User: The target is a bacterial HTH HARE-type domain-containing protein.

Target sequence: MYAKTEAAYLILKDYKKPLHVREIIRIALANGMFETKGKTPELSLSASIYSENKLRTQKGESLRFCRIGKETWGLIEWGLEPIKPKVSKWVRRG

Starting nanobody sequence: QVQLQESGGGLVQPGGSLRLSCAASGTTIRNHYMGWYRQAPGKERELVASISEGDNKWYAESVEGRFTISRDNVKNTLYLQMNSLKPEDTAMYYCRDGKTRSWGQGTQVTVSS

Co-folded model of the target and the binder:
Amino acid sequence: MYAKTEAAYLILKDYKKPLHVREIIRIALANGMFETKGKTPELSLSASIYSENKLRTQKGESLRFCRIGKETWGLIEWGLEPIKPKVSKWVRRG
Amino acid sequence: QVQLQESGGGLVQPGGSLRLSCAASGTTIRNHYMGWYRQAPGKERELVASISEGDNKWYAESVEGRFTISRDNVKNTLYLQMNSLKPEDTAMYYCRDGKTRSWGQGTQVTVSS
């Protein structure tokens, strides 16, 4: 059995493409990597990924996961994380 | 020094096609994780297609079935074939080399009648 974020990391690394949390859960369950008893497994996995990112940020460690789109994740080691320019952020507020 | 040079953008009517090119220099892209991004005015830059070292390809839902990413290792060039273009595909398109963490300058695609 794997922790949820370890399963997600291994699945993304093996598939080598962004995956929706729904697909990550399907693959993990199909391969017996973890079990879910909760009613919201997609929300639970997402929360686990955000928690890992928060913890690593607090520790000054490199992150593993980057958000590619709505509930869709990839690996920072691929080098495809978007860089948000400050100008775009300000334009959205204006 | 690594450089990525995009080309092939332009003005096209809805339903038309364009092929974008991203010529790389200062690096060999054959084993790099690469991607095409786009950014419309006032929106965040978004990944629309990616290709892994082993040619595993991914497409955003909004472009799947219409766009094709490919790589020519002899020409050291990444491509994006864009078919059935729609006005919502209008954006600046950028090539990204994930290994070197490099961006191209972008090429404008405008889909309008």

Reply: The structures and binding effects discussed here are all model predictions, not experimental findings.

User: How is predicted binding affected by the binder edits Tyr33Pro, Gly35Asp and Gly98Ile?

Reply: Very negatively, so the starting design remains the current lead. Its Tyr33, in CDR1, hydrogen-bonds to the backbone of target Lys16 and Lys17 and rests against Lys16, Trp78 and Leu80. Both binder glycines graze target Leu80. The mutant has no reliable bound structure, so the cause is an inference: proline removes the ring and hydroxyl, while side chains replacing the glycines may crowd the interface.

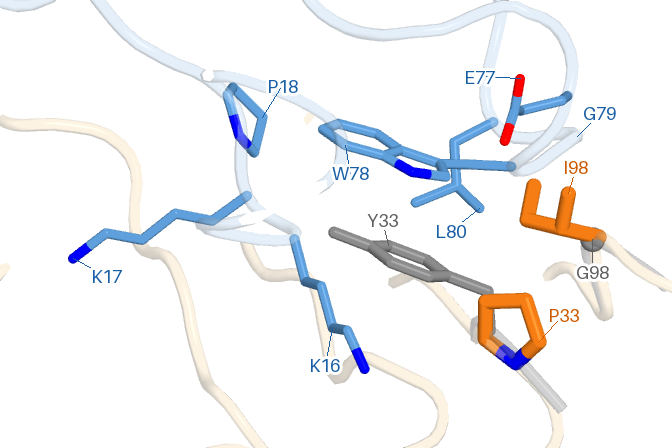
Tyr33Pro and Gly98Ile are overlaid on the earlier pose, with old side chains gray, new ones orange and target residues, including Lys16, Trp78 and Leu80, blue. Throughout, dashed lines are the polar contacts of just the one model drawn; some don't hold up in repeat predictions, and the text doesn't count them.

User: How does the mutant with Met34Trp and Gly35Trp fare against the target compared with the current lead?

Reply: It is predicted to fare far worse. Both CDR1 positions originally just brush target Leu80, and the mutant cannot be placed with confidence. Position 34 usually points into a nanobody's core, so two bulky tryptophans could disturb the fold as well as the binding surface.

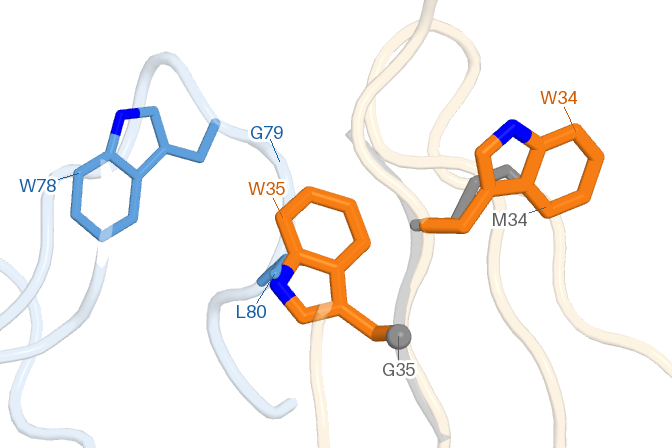
Met34Trp and Gly35Trp are laid onto the earlier pose beside target Trp78, Gly79 and Leu80.

User: Do Arg96Ser and Gly98Ile make a weaker or stronger predicted partner?

Reply: Much weaker, the prediction suggests. Binder Arg96, in CDR3, hydrogen-bonds to the backbone of target Gly79, while binder Gly98 skims target Trp78, Gly79 and Leu80. Serine may be too short for that bond and isoleucine too bulky for its spot, though no dependable pose confirms either idea.

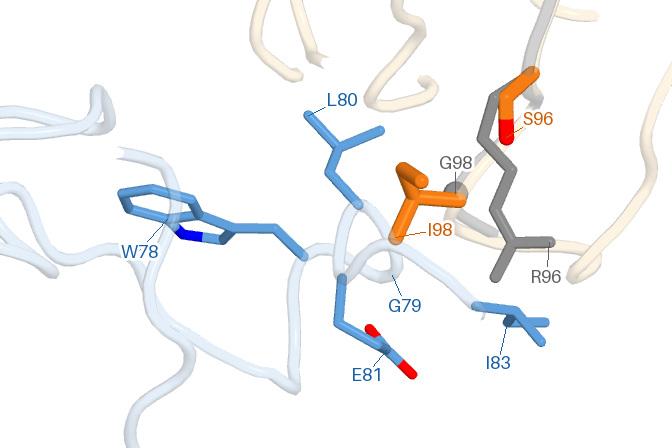
Arg96Ser and Gly98Ile are superimposed on the earlier pose near target Trp78, Gly79, Leu80 and Glu81.

User: Are Tyr33Met and Ser52Trp predicted to strengthen or weaken binding?

Reply: They are predicted to weaken it greatly. Methionine replaces the binder's well-packed aromatic ring with a flexible chain, and tryptophan adds bulk in CDR2, where Ser52 lightly touches target Lys16. Either could be responsible, and the new contacts are too uncertain to read.

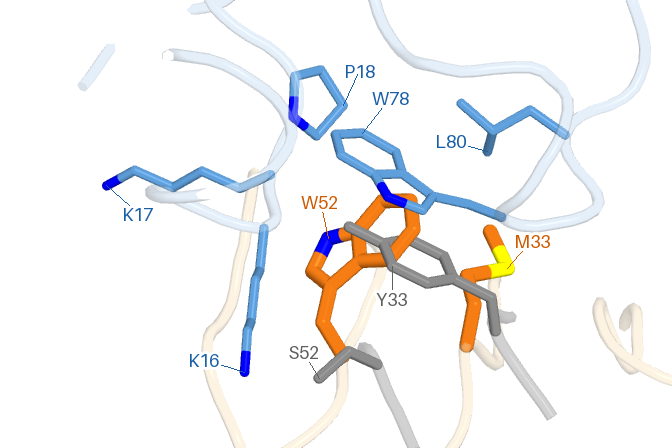
Tyr33Met and Ser52Trp appear with target Lys16, Lys17, Trp78 and Leu80.

User: Would you expect Ser52Tyr and Arg96Tyr to loosen or tighten the binder's hold?

Reply: I would expect it to loosen sharply. Large rings replace both the small serine beside target Lys16 and the arginine that bonds to the backbone of target Gly79. No trustworthy pose emerges, so crowding and the loss of positive charge are only possible explanations.

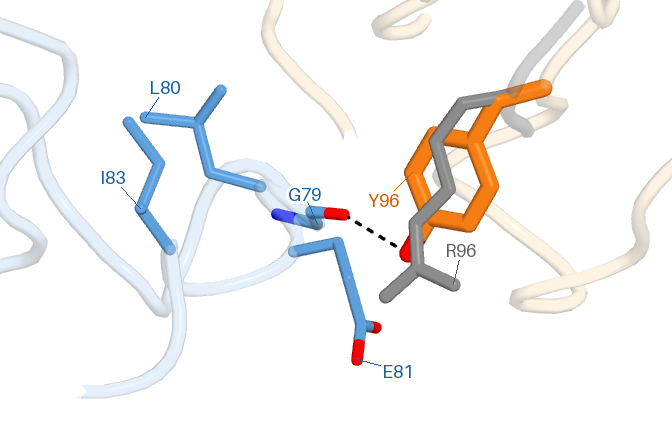
Arg96Tyr is shown with target Gly79, Leu80, Glu81 and Ile83.

User: Rate Tyr33Met with Ser52Arg: helps, hurts, or neutral?

Reply: Hurts badly, by prediction. The binder again gives up the ring that lies against target Lys16, Trp78 and Leu80, and now puts a long, positive side chain near that positive lysine. Repulsion is plausible, but the mutant's placement is unresolved.

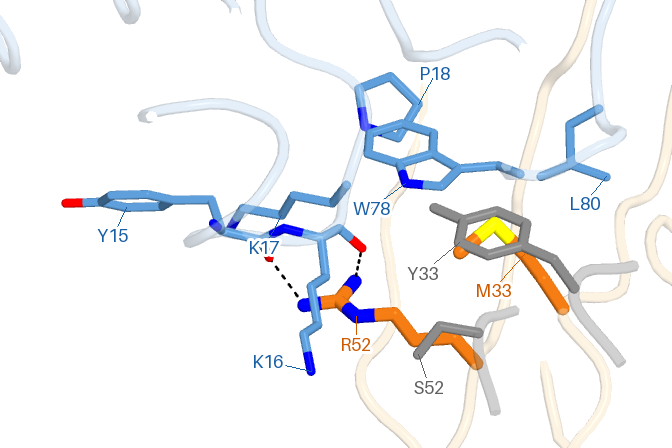
Tyr33Met and Ser52Arg appear with target Tyr15, Lys16, Trp78 and Leu80.

User: How do Asn56Ile and Arg96Tyr affect modelled binding?

Reply: Negatively, so the starting design is still the current lead. In CDR2, binder Asn56 hydrogen-bonds to the backbone of target Tyr15 and touches Lys16. Isoleucine loses the bond but lies against target Lys16 and Lys17. Binder Tyr96 keeps the backbone bond to target Gly79 and adds packing against Gly79 and Leu80. These contacts do not clearly explain the decline, although losing arginine's charge may matter.

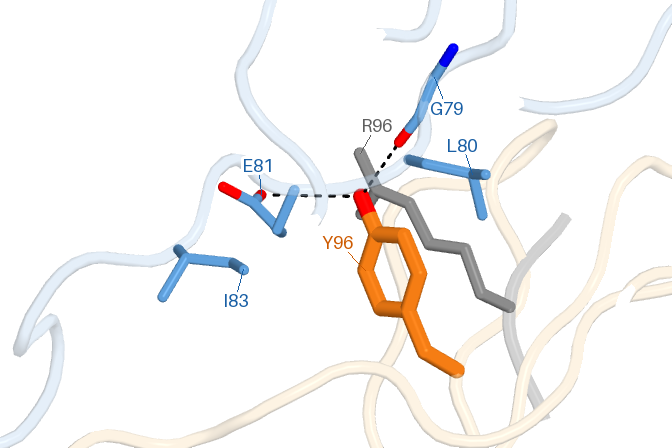
Arg96Tyr is drawn beside target Gly79, Leu80, Glu81 and Ile83.

User: How does the mutant with Arg30Lys, Gly54Asp and Lys57Thr compare with the current lead?

Reply: It is predicted to fare better and becomes the current lead, carrying all three edits forward. Binder Gly54 has no lasting target contact, whereas Asp54 settles against target Lys16 and forms a salt bridge with it. Binder Asn56 meanwhile stops packing against that lysine. Binder position 30 stays out of contact, and position 57 still only grazes target Lys17. The new charge pair is the likeliest reason for the gain, though it is not tested alone.

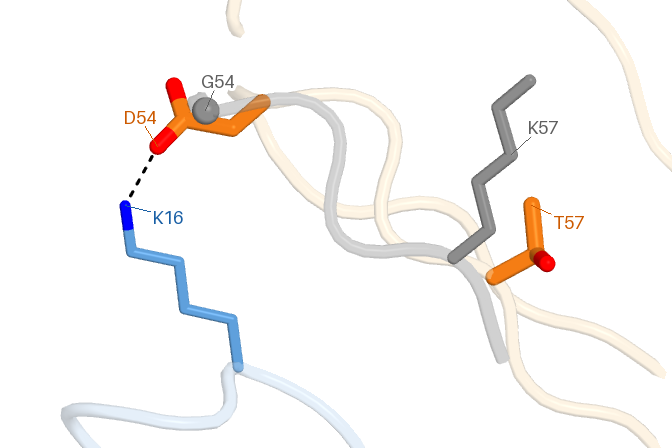
Gly54Asp and Lys57Thr are shown with target Lys16.

User: With Tyr33Phe and Glu53Asp, is the binder a weaker or stronger predicted partner?

Reply: Stronger, it appears from the prediction, and both edits join the current lead. Phenylalanine gives up the hydrogen bond to the backbone of target Lys16 but keeps the packing against Lys16, Trp78 and Leu80, suggesting that the ring matters more than the hydroxyl. Binder Glu53 hardly meets target Lys16, while the shorter Asp53 both touches it and forms a salt bridge. Its charge seems better positioned, but either edit may contribute.

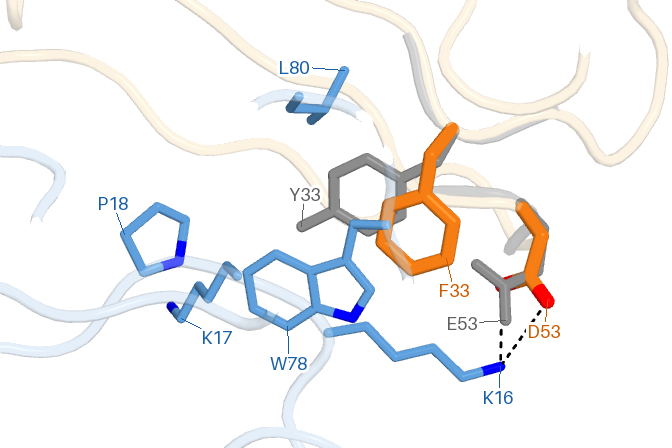
Tyr33Phe and Glu53Asp appear with target Lys16, Trp78 and Leu80.

User: Are Ser50Gly and Gly98Phe predicted to strengthen or weaken binding?

Reply: They are predicted to weaken it severely. Binder Ser50 brushes target Pro18 and Leu80, and binder Gly98 lies just beside the target's Trp78 to Leu80 stretch. Glycine could make CDR2 more flexible, and phenylalanine may not fit in CDR3, but there is no reliable complex to check.

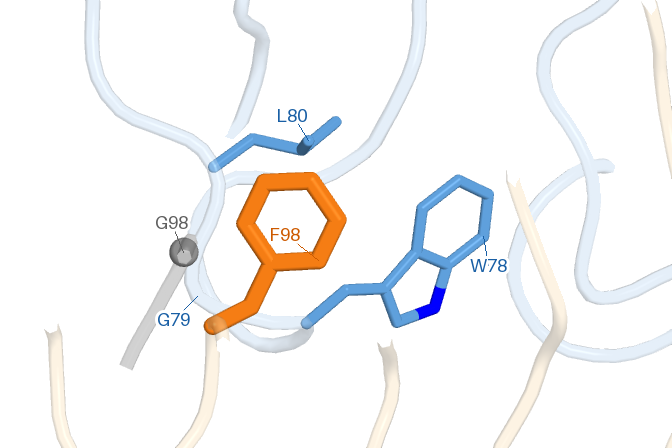
Gly98Phe is drawn with target Trp78, Gly79 and Leu80.

User: Would you expect Ser52Ile and Arg101Thr to change the binder's hold?

Reply: Yes, the expected hold is far looser. In the current lead, Ser52 nestles against target Lys16, and Arg101 in CDR3 forms a salt bridge with target Glu81. Threonine cannot supply that charge, and branched isoleucine may crowd the lysine. Both explanations are tentative because the mutant has no well-defined pose.

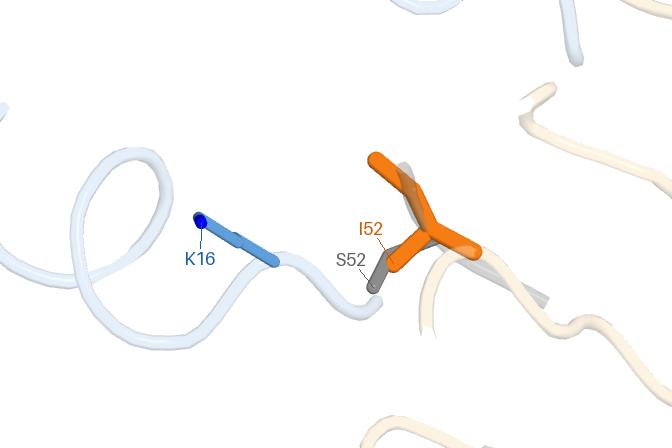
Ser52Ile is shown beside target Lys16.

User: How would you rate His32Lys with Asn56Val: helps, hurts, or neutral?

Reply: Helps, according to the prediction, and this mutant becomes the current lead. Binder Val56 trades the backbone hydrogen bond with target Tyr15 for packing against target Lys17, whose long hydrocarbon stem can suit a small nonpolar neighbour. Binder position 32 has no steady contact before or after. Elsewhere, binder Arg96 gains a salt bridge with target Glu81 and binder Arg101 comes against target Gly79, while binder Asp53 loses its packing with target Lys16 but keeps the salt bridge. The benefit may therefore be partly indirect.

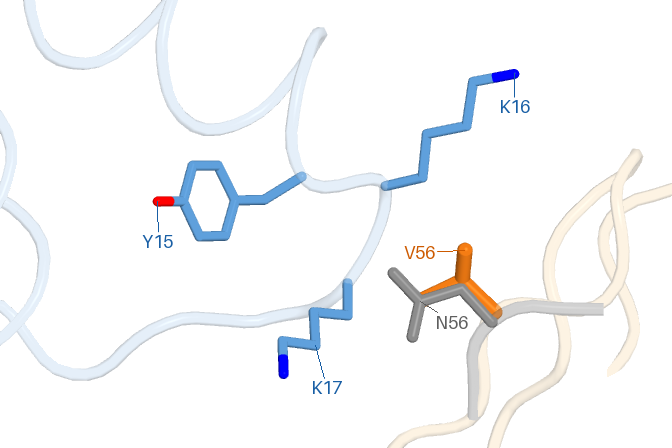
Asn56Val appears with target Tyr15, Lys16 and Lys17.

User: How is computed binding affected by Phe33Met and Val56Asp?

Reply: Very negatively. Methionine still reaches target Lys16, Trp78 and Leu80, though it may fit them less snugly than a flat ring. Binder Asp56 loses valine's contact with target Lys17, and binder Asp54 no longer packs against target Lys16. An acid near these lysines evidently does not guarantee a salt bridge.

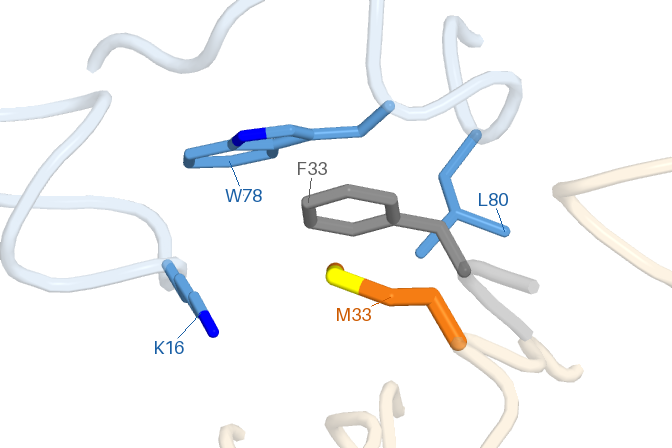
Phe33Met is shown with target Lys16, Trp78 and Leu80.

User: Briefly, how does the mutant with Ser50Gly, Asp54Glu and Arg101Phe fare against the current lead?

Reply: It fares far worse in the prediction. Binder Arg101 bonds to the backbone of target Ile76, touches Gly79 and pairs with Glu81, and phenylalanine does none of this. Binder Glu54 preserves the contacts with target Lys16, while binder Gly50 loses only faint ones. Elsewhere, binder Arg96 loses its salt bridge, and binder Leu47 and Trp58 leave target Ile68, with Trp58 picking up target Leu80. Removing the arginine plausibly lets the interface shift.

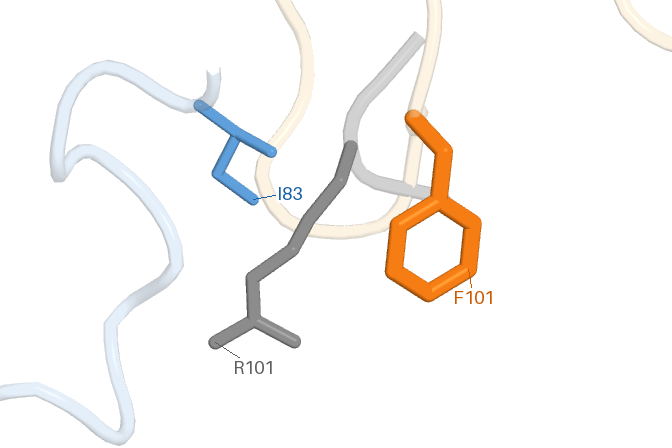
Arg101Phe is drawn with target Ile83, with the old binder laid onto the new pose.

User: Do Gly98Leu and Arg101Thr give a weaker or stronger modelled partner?

Reply: A much weaker one, as modelled. Binder Leu98 turns a glancing contact into packing against target Trp78 and Gly79. However, binder Thr101 loses all of arginine's contacts, and binder Phe33 comes away from target Leu80. The added nonpolar contact apparently cannot make up for these losses, and may itself displace the ring.

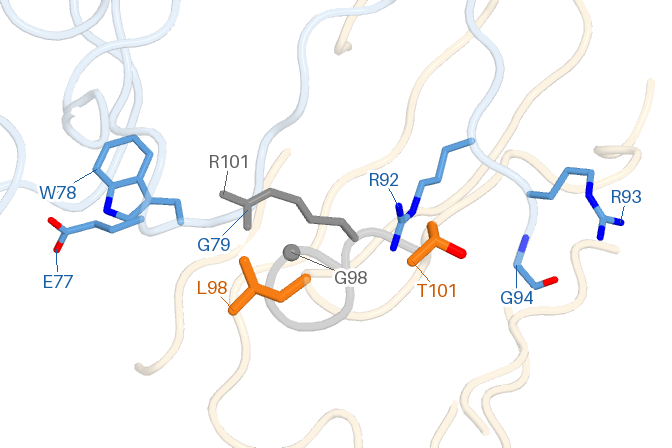
Gly98Leu and Arg101Thr appear with target Glu77, Trp78 and Gly79, with the old binder overlaid on the new pose.

User: Are Phe33Trp, Asp53Arg and Asp54Ser predicted to strengthen or weaken binding?

Reply: They are predicted to weaken it. Tryptophan keeps the ring contacts with target Lys16, Trp78 and Leu80, but both salt bridges to that lysine disappear: binder Arg53 finds no steady partner and Ser54 only grazes it. Binder Val56 gains contact with target Lys16. The missing acids are the likeliest cause, although the larger ring is not tested separately.

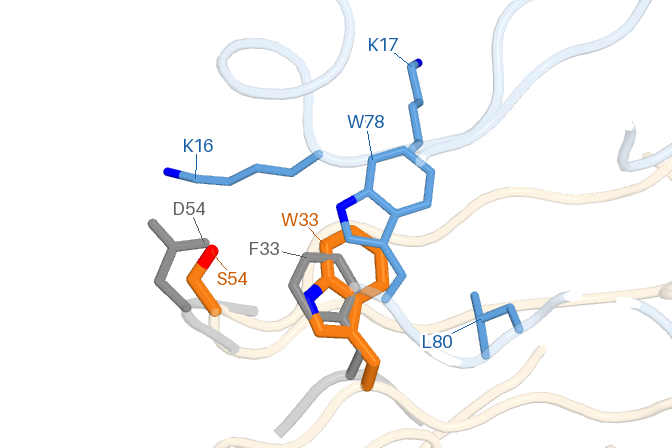
Phe33Trp and Asp54Ser are shown with target Lys16, Lys17, Trp78 and Leu80.

User: Would you expect Ser52Gln and Trp58Leu to tighten or loosen the hold?

Reply: It is expected to loosen greatly. Binder Trp58 spans target Lys17, Pro18 and Ile68 and hydrogen-bonds to the backbone of Pro18. Leucine has neither that breadth nor a side-chain donor, and glutamine needs more room than serine beside target Lys16. Without a credible pose, either edit could be the cause.

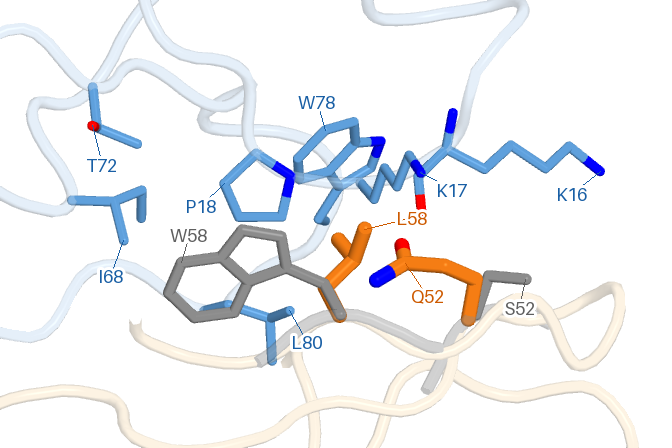
Ser52Gln and Trp58Leu are laid onto the earlier pose near target Lys16, Lys17, Pro18 and Ile68.

User: Rate Phe33His with Gly35Asp: helps, hurts, or neutral?

Reply: Hurts a great deal, by prediction. The smaller, more polar histidine keeps contact with target Trp78 but loses Lys16 and Leu80. Binder Asp35, like glycine, merely brushes target Leu80, and the binder's framework Tyr37 loses both its packing and its backbone hydrogen bond there. Polar and charged groups probably suit this leucine poorly.

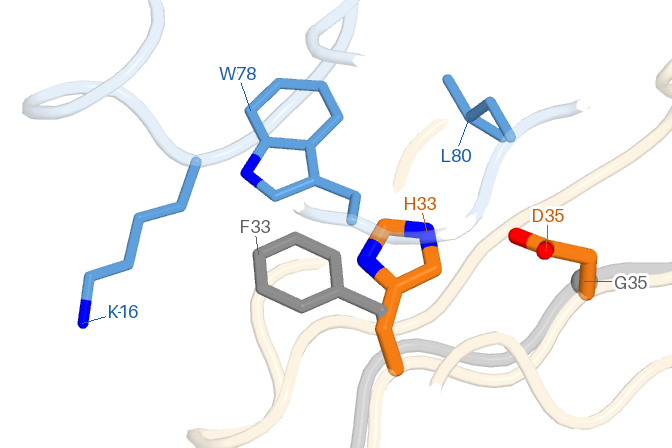
Phe33His and Gly35Asp appear with target Lys16, Trp78 and Leu80.

User: Which design is best overall?

Reply: The current lead, which carries Arg30Lys, His32Lys, Tyr33Phe, Glu53Asp, Gly54Asp, Asn56Val and Lys57Thr. It is predicted to be far better than the starting design, and its interface is modelled with confidence.

Final sequence: QVQLQESGGGLVQPGGSLRLSCAASGTTIKNKFMGWYRQAPGKERELVASISDDDVTWYAESVEGRFTISRDNVKNTLYLQMNSLKPEDTAMYYCRDGKTRSWGQGTQVTVSS

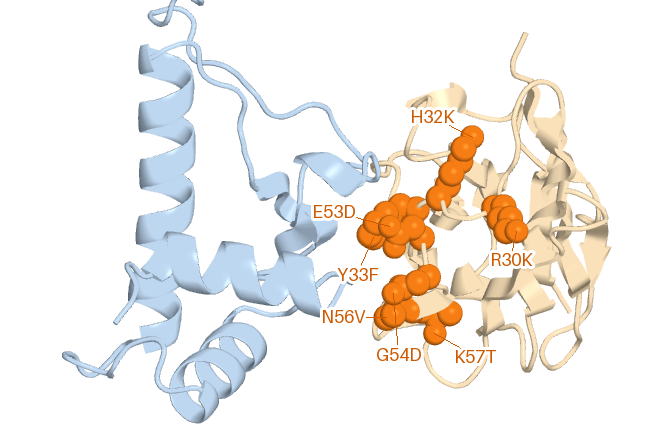
The whole final complex shows the target in pale blue and the binder in pale orange, with side chains that differ from the start as orange spheres.

User: What does this target want from a binder?

Reply: The predictions favor a nonpolar centre flanked by matching charges. At binder position 33, they favor phenylalanine against target Lys16, Trp78 and Leu80. In CDR2, they favor aspartates at 53 and 54 to pair with target Lys16, a small serine at 52, valine at 56 against target Lys17, and tryptophan at 58 across target Lys17, Pro18 and Ile68. In CDR3, they favor arginines at 96 and 101, which pair with target Glu81 and bond to the target backbone. The unedited framework adds support, with Tyr37 on target Leu80 and Pro82, Leu47 on target Ile68, and Glu44 on target Ile83.

They disfavor mutants that replace either arginine, remove both aspartates, swap out binder Trp58, enlarge binder Gly35, Ser52 or Gly98, put an acid at 56, or put proline, methionine or histidine at 33. Because every mutant combines edits, each of these preferences remains an inference.